# Designing a nanobody against alkyl hydroperoxide reductase

The target is alkyl hydroperoxide reductase from Betaproteobacteria.

Target sequence: MLAASAFKGKPLLLNFWATWCPPCVEELPLIDNFFLQNKAKGWQVLALAVDQAAPVTRFLTQSPLSFSVALAGFPGVEVSKSLGNSSGALPFTVVFGSSGHVLHRKMGKLTADDLGVWVSLPV

The site spans several loops and helices and part of a strand. The binder is a 117-residue nanobody (VHH).

Starting sequence: QLQLVESGGGLVQAGGSLRLSCTASGSVAHSGWFRQGPGKEREFVASINVIDGITYYVDSVKGRFTISRDNAKNTLYLQMNSLKSEDTAVYYCAAYSYQGDYAQMHWGKGTRVTVSS

Predicted starting complex, target first:
Amino acid sequence: MLAASAFKGKPLLLNFWATWCPPCVEELPLIDNFFLQNKAKGWQVLALAVDQAAPVTRFLTQSPLSFSVALAGFPGVEVSKSLGNSSGALPFTVVFGSSGHVLHRKMGKLTADDLGVWVSLPV
Amino acid sequence: QLQLVESGGGLVQAGGSLRLSCTASGSVAHSGWFRQGPGKEREFVASINVIDGITYYVDSVKGRFTISRDNAKNTLYLQMNSLKSEDTAVYYCAAYSYQGDYAQMHWGKGTRVTVSS
């Protein structure tokens, strides 16, 4: 998988989600605010949709996001498992440091406290 | 524990039809069918969204396969028509269940479909 290598040199929050996953959708505004508040500090955000192109396009037209979204399809579940998501559950979030190593993982919905702690720690 | 049990696989001649069934032991949110052919990676076949009922298919099966669901029987179906040798695979039922703050993925054990010429 090339996600971490494509973002080397800056911290990356990688989020696995789907349009059919209510808790995934519910956390997206929190992630969007995090990105807008921290992009000037070099933080990057990429959301990988475990989904199909049509529903994702429809969702983003109605609910635009400021960060990048890519379609991972079903293989995205296996990518998330390789990053420590043993159950394959959604949502799942991984934070990579500037070196490309995993710094944090969270299974389930993010909280503002999660993001606050992560941004305060060395990247 | 949510359990998914597939049935309906078998040997069929090219051009023939089969209907696969997948019965879930509990409520599911998003469900679909995947398949793995000999020496190949598992691939998406079809899905149906539990909320709006919208269906999606991989291009190679459009017009030939139909996914449907019987909510009363908690059963997912895949009607496979005009079968080709390239459809030979183990077919897996997959579904997510809603667990409050996350969606949990579940897989069936698979049912084998063999299409002979």

Numbering runs sequentially along each chain, without an antibody scheme. Initially, binder His30 and Tyr96 lie against target Trp20, binder Phe34 against target Phe74, and binder Tyr98 against target Pro22 and Pro23. Backbone hydrogen bonds join the binder to target Leu90 and Lys109.

All structures and binding changes here are computational predictions, unconfirmed by measurement. Each trial makes its substitutions in the working design, the best binder so far, and is compared with it.

## Trial 1

Problem: Choose one label for His30 to Phe with Tyr102 to Phe: beneficial, detrimental, or neutral.

Solution: Strongly detrimental, by prediction. His30 and Tyr102 originally touch target Trp20 and Ala89, respectively. The variant cannot be placed reliably, and neither substitution can be blamed alone.

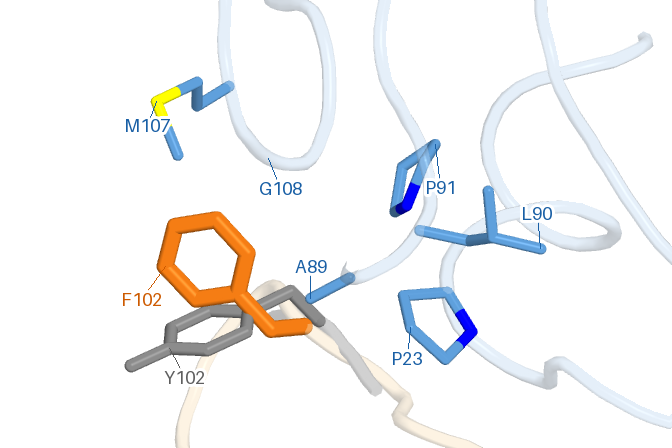
Tyr102 to Phe near target Ala89 and Met107, with the old side chain gray, the new one orange and target residues blue. The close-ups each come from a single predicted structure, whose polar contacts are dashed; a bond that most other predictions lack is treated as absent in the text.

## Trial 2

Problem: Could you tell me whether Tyr96 to Thr loses or gains affinity?

Solution: It loses predicted affinity. Tyrosine rests against target Trp20 and Leu90. Threonine may be too short to reach them, though its variant's placement is uncertain.

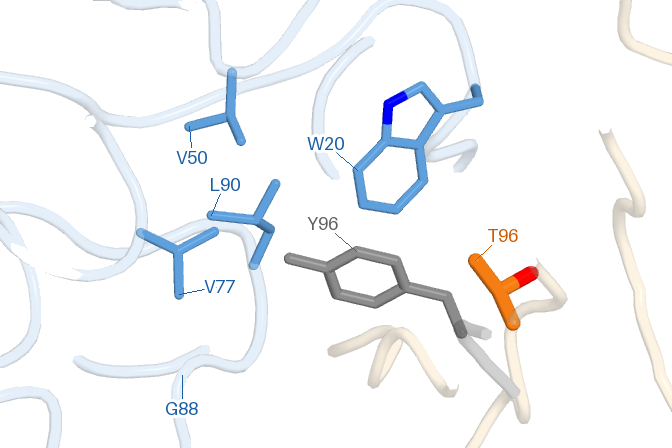
Tyr96 to Thr near target Trp20 and Leu90.

## Trial 3

Problem: Is the Ala29 to Leu variant worse at binding than the working design?

Solution: No, it is predicted to be better, and it becomes the working design. Alanine makes no consistent contact, whereas leucine reaches target Trp20 and Pro22. Covering these nonpolar rings probably outweighs losses elsewhere, including binder Tyr56's hydrogen bond to target Arg58.

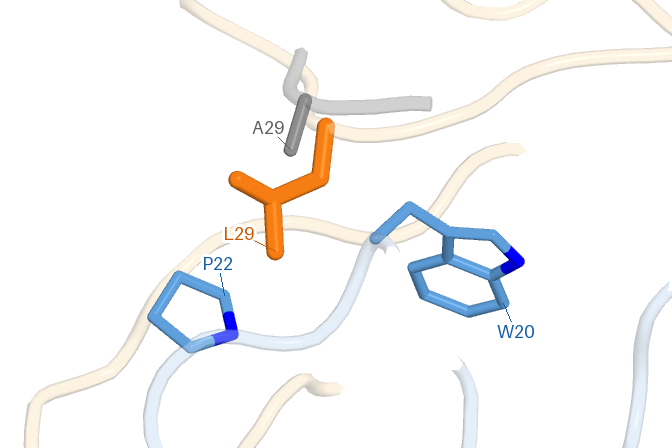
Ala29 to Leu near target Trp20 and Pro22.

## Trial 4

Problem: Is Ile54 to Leu beneficial, detrimental, or neutral?

Solution: About neutral in the prediction, so Ile54 stays. Isoleucine grazes target Arg58, while leucine settles on target Pro55. Rearranging the same hydrocarbon bulk brings no evident advantage.

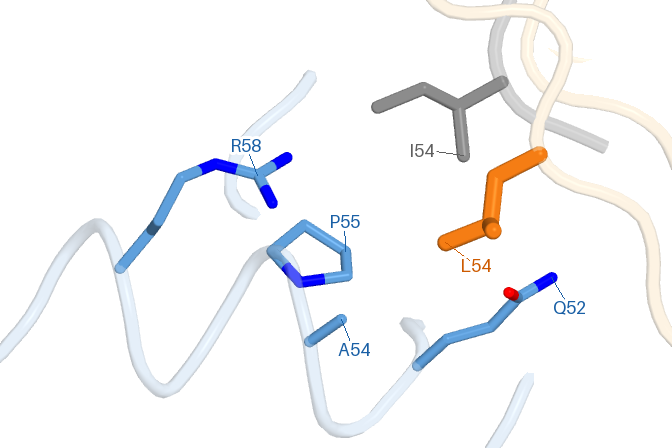
Ile54 to Leu near target Pro55 and Arg58.

## Trial 5

Problem: Does Ala103 to Trp lose or gain affinity?

Solution: It loses much of its predicted affinity. Ala103 shares a backbone hydrogen bond with target Leu90, and the variant has no dependable binding arrangement. Backbones this close may leave no room for an indole ring.

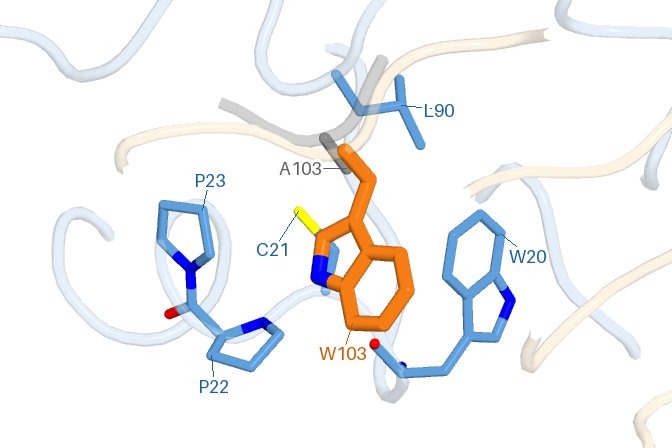
Ala103 to Trp near target Trp20, Pro23 and Leu90.

## Trial 6

Problem: Does His30 to Trp make binding worse?

Solution: No, modelled binding improves, and Trp30 is carried forward. Both side chains touch target Trp20 and Phe74, but the larger, less polar indole probably covers them better. The gain comes despite lost contacts elsewhere, including those to target Pro75 and Val77.

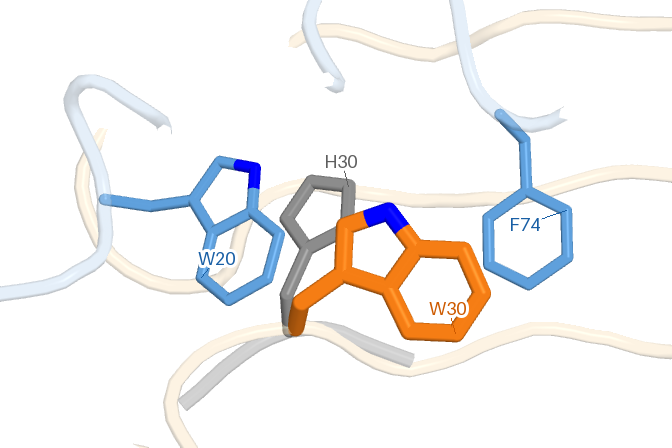
His30 to Trp near target Trp20 and Phe74.

## Trial 7

Problem: Which label fits Trp30 to Leu: beneficial, detrimental, or neutral?

Solution: Detrimental, as computed. Leucine fails to maintain tryptophan's contacts with target Trp20 and Phe74, and binder Tyr96 loses a hydrogen bond to target Gly88. New packing around target Pro55 and Arg58 apparently cannot compensate.

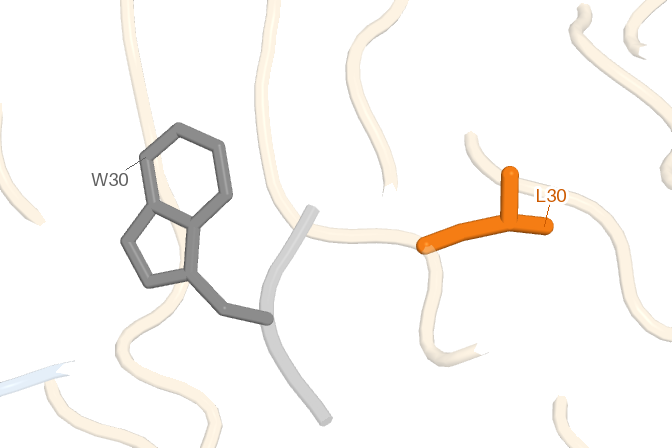
Trp30 to Leu, with the old binder laid onto the new pose and no target residue near enough to draw.

## Trial 8

Problem: Could you tell me whether Tyr102 to Asp loses or gains affinity?

Solution: Predicted affinity falls sharply. Tyrosine now lies against target Met107, while the variant's position is unresolved. A short carboxylate may be costly to strip of water beside this nonpolar surface.

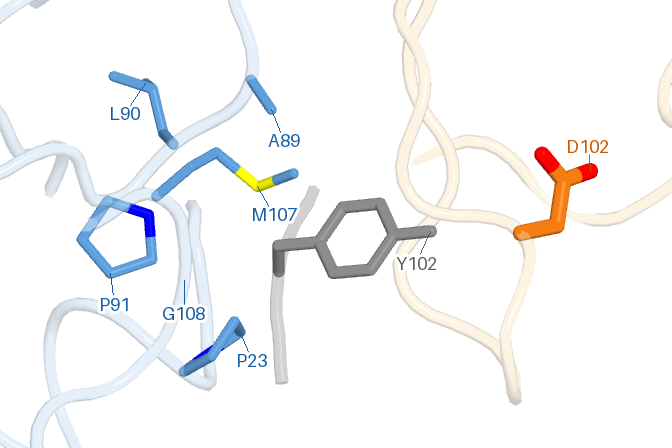
Tyr102 to Asp, laid onto the earlier pose, near target Ala89 and Met107.

## Trial 9

Problem: Is the variant with Ile54 to Leu and Tyr98 to Glu worse at binding?

Solution: No, predicted binding is comparable, and neither substitution is kept. Leu54 again trades a glancing touch on target Arg58 for packing on Pro55. Glu98 preserves tyrosine's contacts with target Pro22 and Pro23 but brings negative charge near target Glu26.

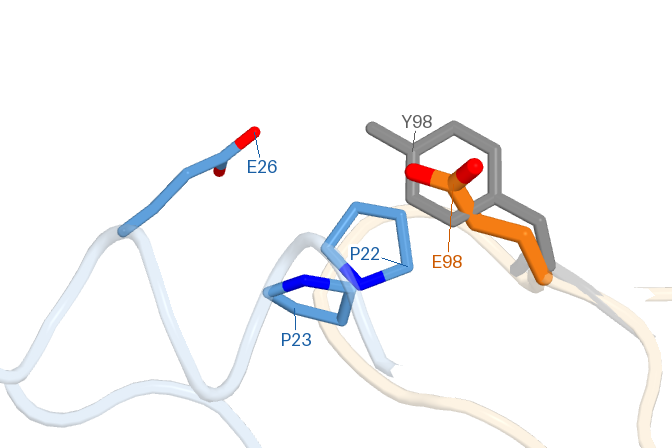
Tyr98 to Glu near target Pro22, Pro23 and Glu26.

## Trial 10

Problem: Choose one label for Asn49 to Trp: beneficial, detrimental, or neutral.

Solution: The prediction is strongly detrimental. Asparagine only brushes target Trp20, and tryptophan yields no trustworthy complex. The space may be too tight for so large a ring.

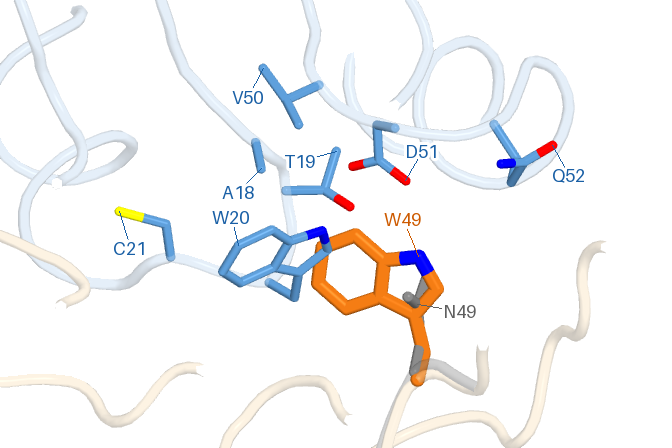
Asn49 to Trp, laid onto the earlier pose, near target Trp20 and Gln52.

## Trial 11

Problem: Does combining Trp30 to Leu with Tyr98 to Glu lose or gain affinity?

Solution: It is expected to lose a great deal. Leu30 again gives up steady contact with target Trp20 and Phe74, and the binder shifts. Glu98 stays on target Pro22 and Pro23, close to Glu26. Leucine alone costs less, so the charge may be harder to tolerate without the tryptophan anchor.

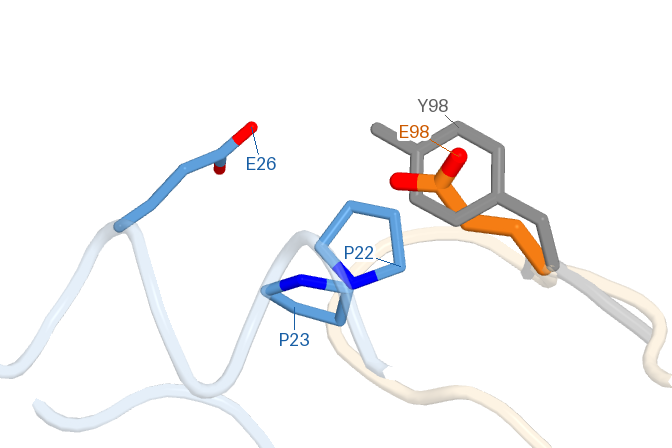
Tyr98 to Glu beside target Pro22, Pro23 and Glu26.

## Trial 12

Problem: Is the variant with Asn49 to Thr and Tyr98 to Glu worse at binding?

Solution: No, it is predicted to be better, and both substitutions join the working design. Thr49 rests against target Trp20, which asparagine hardly reaches, and binder Ile54 gains contact with target Gln52. Glu98 retains the target proline contacts, still near Glu26. Threonine's methyl group plausibly suits the target's indole, but neither substitution is tested alone.

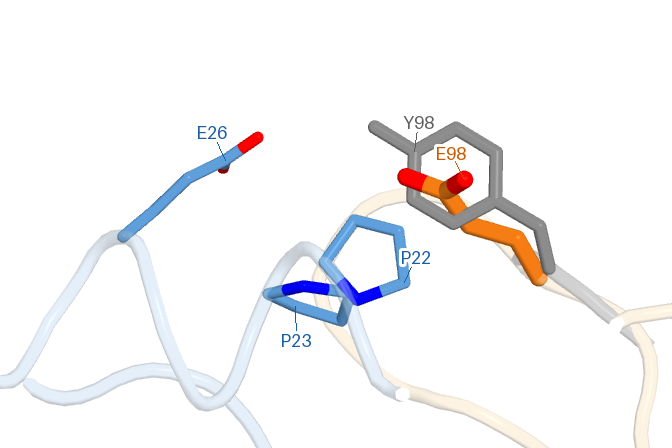
Tyr98 to Glu with target Pro22, Pro23 and Glu26.

## Trial 13

Problem: Is Leu29 to Arg beneficial, detrimental, or neutral?

Solution: Strongly detrimental in the model. Arginine keeps leucine's contact with target Pro22 but loses Trp20. A charged tip is probably a poor match for this hydrophobic patch.

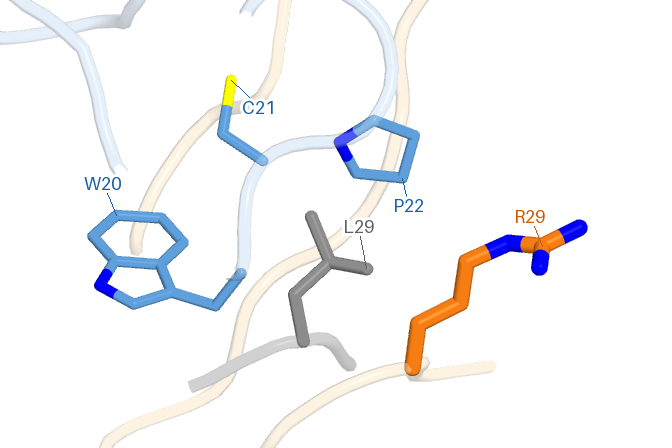
Leu29 to Arg near target Trp20 and Pro22.

## Trial 14

Problem: Could you tell me whether Tyr102 to Lys loses or gains affinity?

Solution: Neither a clear gain nor a loss is predicted, so Tyr102 stays. Lysine contacts target Ala89 instead of Met107. Binder Asp101 exchanges its salt bridge with target Lys109 for a hydrogen bond to that residue's backbone and contact with Gly108. Binder Gln104 loses its hydrogen bond to target Ser87. These changes may roughly cancel.

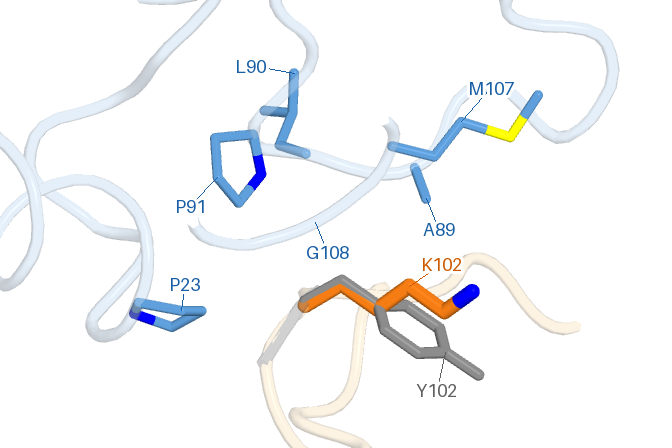
Tyr102 to Lys near target Ala89, Met107 and Gly108.

## Trial 15

Problem: Do Tyr96 to Asn and Gly100 to Asn together make binding worse?

Solution: Yes, predicted binding is far worse. Tyr96 packs against target Trp20 and hydrogen-bonds to the Gly88 backbone, while binder Gly100 skims target Pro23. The variant's contacts cannot be assigned reliably. Losing the ring may hurt, as in trial 2, but replacing the flexible glycine could also matter.

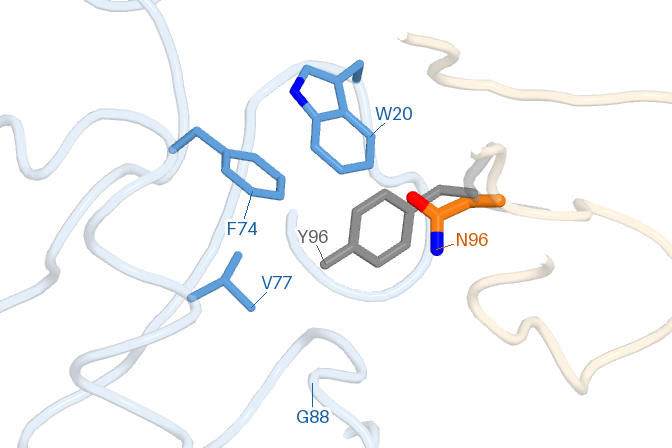
Tyr96 to Asn, laid onto the earlier pose, near target Trp20 and Gly88.

## Trial 16

Problem: Which label fits Tyr102 to Met: beneficial, detrimental, or neutral?

Solution: Roughly neutral, as computed, and it is not kept. Methionine retains contact with target Met107 and adds Ala89 and Gly108. Binder Gln104 loses its hydrogen bond to target Ser87, perhaps offsetting the extra packing.

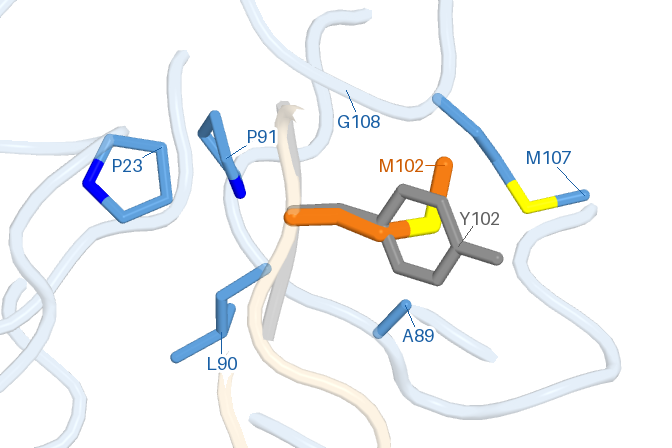
Tyr102 to Met near target Ala89, Met107 and Gly108.

## Trial 17

Problem: With binder Thr49 and Glu98 in place, does Trp30 to Leu lose or gain affinity?

Solution: It loses predicted affinity. This time leucine keeps both target Trp20 and Phe74, and binder Glu98 no longer sits near target Glu26. The contacts alone do not explain the loss, though leucine offers less surface than tryptophan.

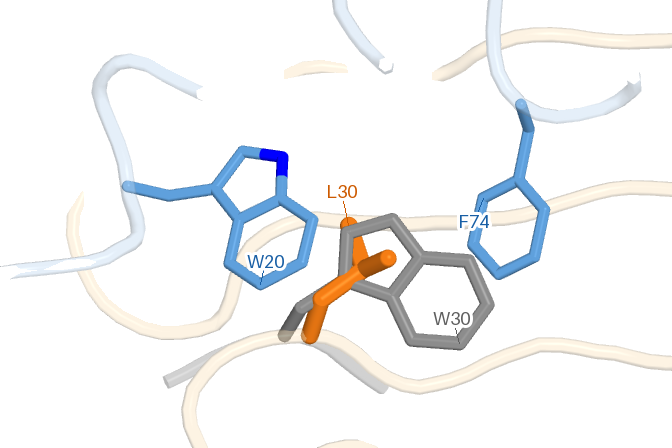
Trp30 to Leu near target Trp20 and Phe74.

## Trial 18

Problem: Is the Leu29 to Phe variant worse at binding than the working design?

Solution: Yes, far worse by prediction. Phenylalanine keeps target Trp20 and Pro22 and adds Cys21. However, binder Ile54 leaves target Gln52, binder Glu98 leaves target Pro22, and the salt bridge to target Lys109 breaks. The rigid ring may disturb the wider fit.

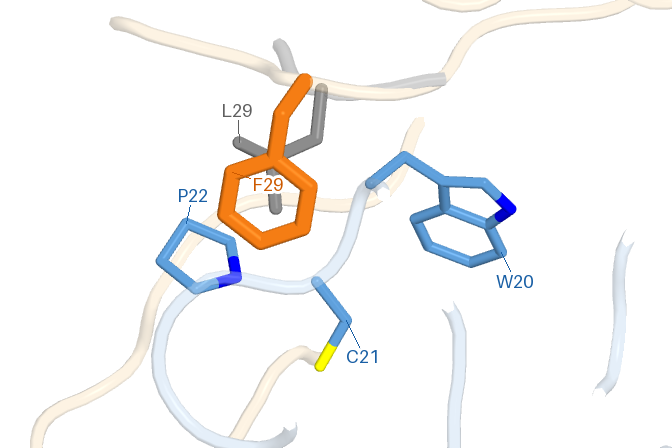
Leu29 to Phe near target Trp20, Cys21 and Pro22.

## Trial 19

Problem: Choose one label for Tyr56 to Trp with Gln104 to His: beneficial, detrimental, or neutral.

Solution: Strongly detrimental, by prediction. Trp56 keeps tyrosine's contact with target Gln52 and adds Phe74. His104 loses glutamine's hydrogen bond to the target Ser87 backbone and scarcely reaches Ala89. The added bulk, the missing bond or both could be responsible.

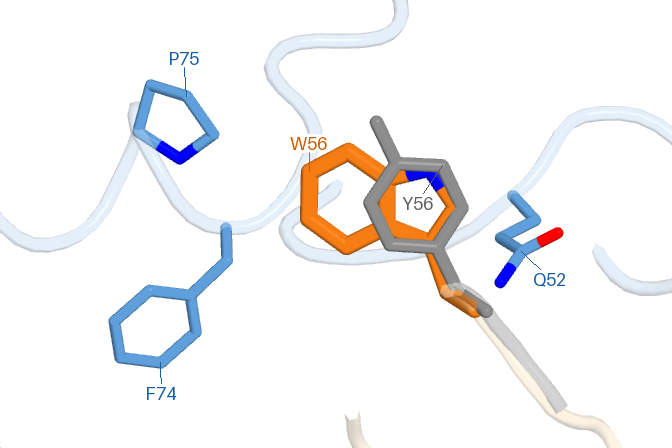
Tyr56 to Trp near target Gln52, Phe74 and Pro75.

## What does this target want from a binder?

The best design comes from trial 12 and is predicted to bind far better than the start. It carries Ala29 to Leu, His30 to Trp, Asn49 to Thr and Tyr98 to Glu, and its interface is modelled with confidence.

Final sequence: QLQLVESGGGLVQAGGSLRLSCTASGSVLWSGWFRQGPGKEREFVASITVIDGITYYVDSVKGRFTISRDNAKNTLYLQMNSLKSEDTAVYYCAAYSEQGDYAQMHWGKGTRVTVSS

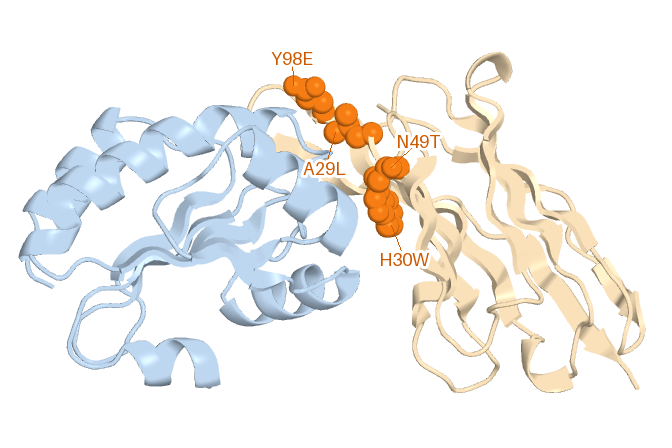
The final complex, with the target pale blue, the binder pale orange and side chains that differ from the start as orange spheres.

The predictions favor well-fitted hydrophobic cover for target Trp20, Pro22 and Phe74. On the binder, that means a medium aliphatic side chain at 29, tryptophan at 30 and tyrosine at 96, with Phe34, Phe44 and Met105 also meeting target Phe74. Small Thr49 and Glu98 are favored as a pair, despite the like charge of target Glu26.

Polar contacts complete the modelled interface. Binder Asp101 and Ala103 form backbone hydrogen bonds with target Lys109 and Leu90, and binder Gln104 bonds to target Ser87. Binder Asp52 and Asp101 form salt bridges with target Arg58 and Lys109. There is some freedom at binder position 54, which accepts isoleucine or leucine, and at 102, which accepts tyrosine, lysine or methionine.

The predictions argue against giving the binder tryptophan at 49 or 103, arginine or phenylalanine at 29, leucine at 30, a small polar residue at 96, or aspartate at 102. Extra contact appears to help only when the rest of the interface can accommodate it.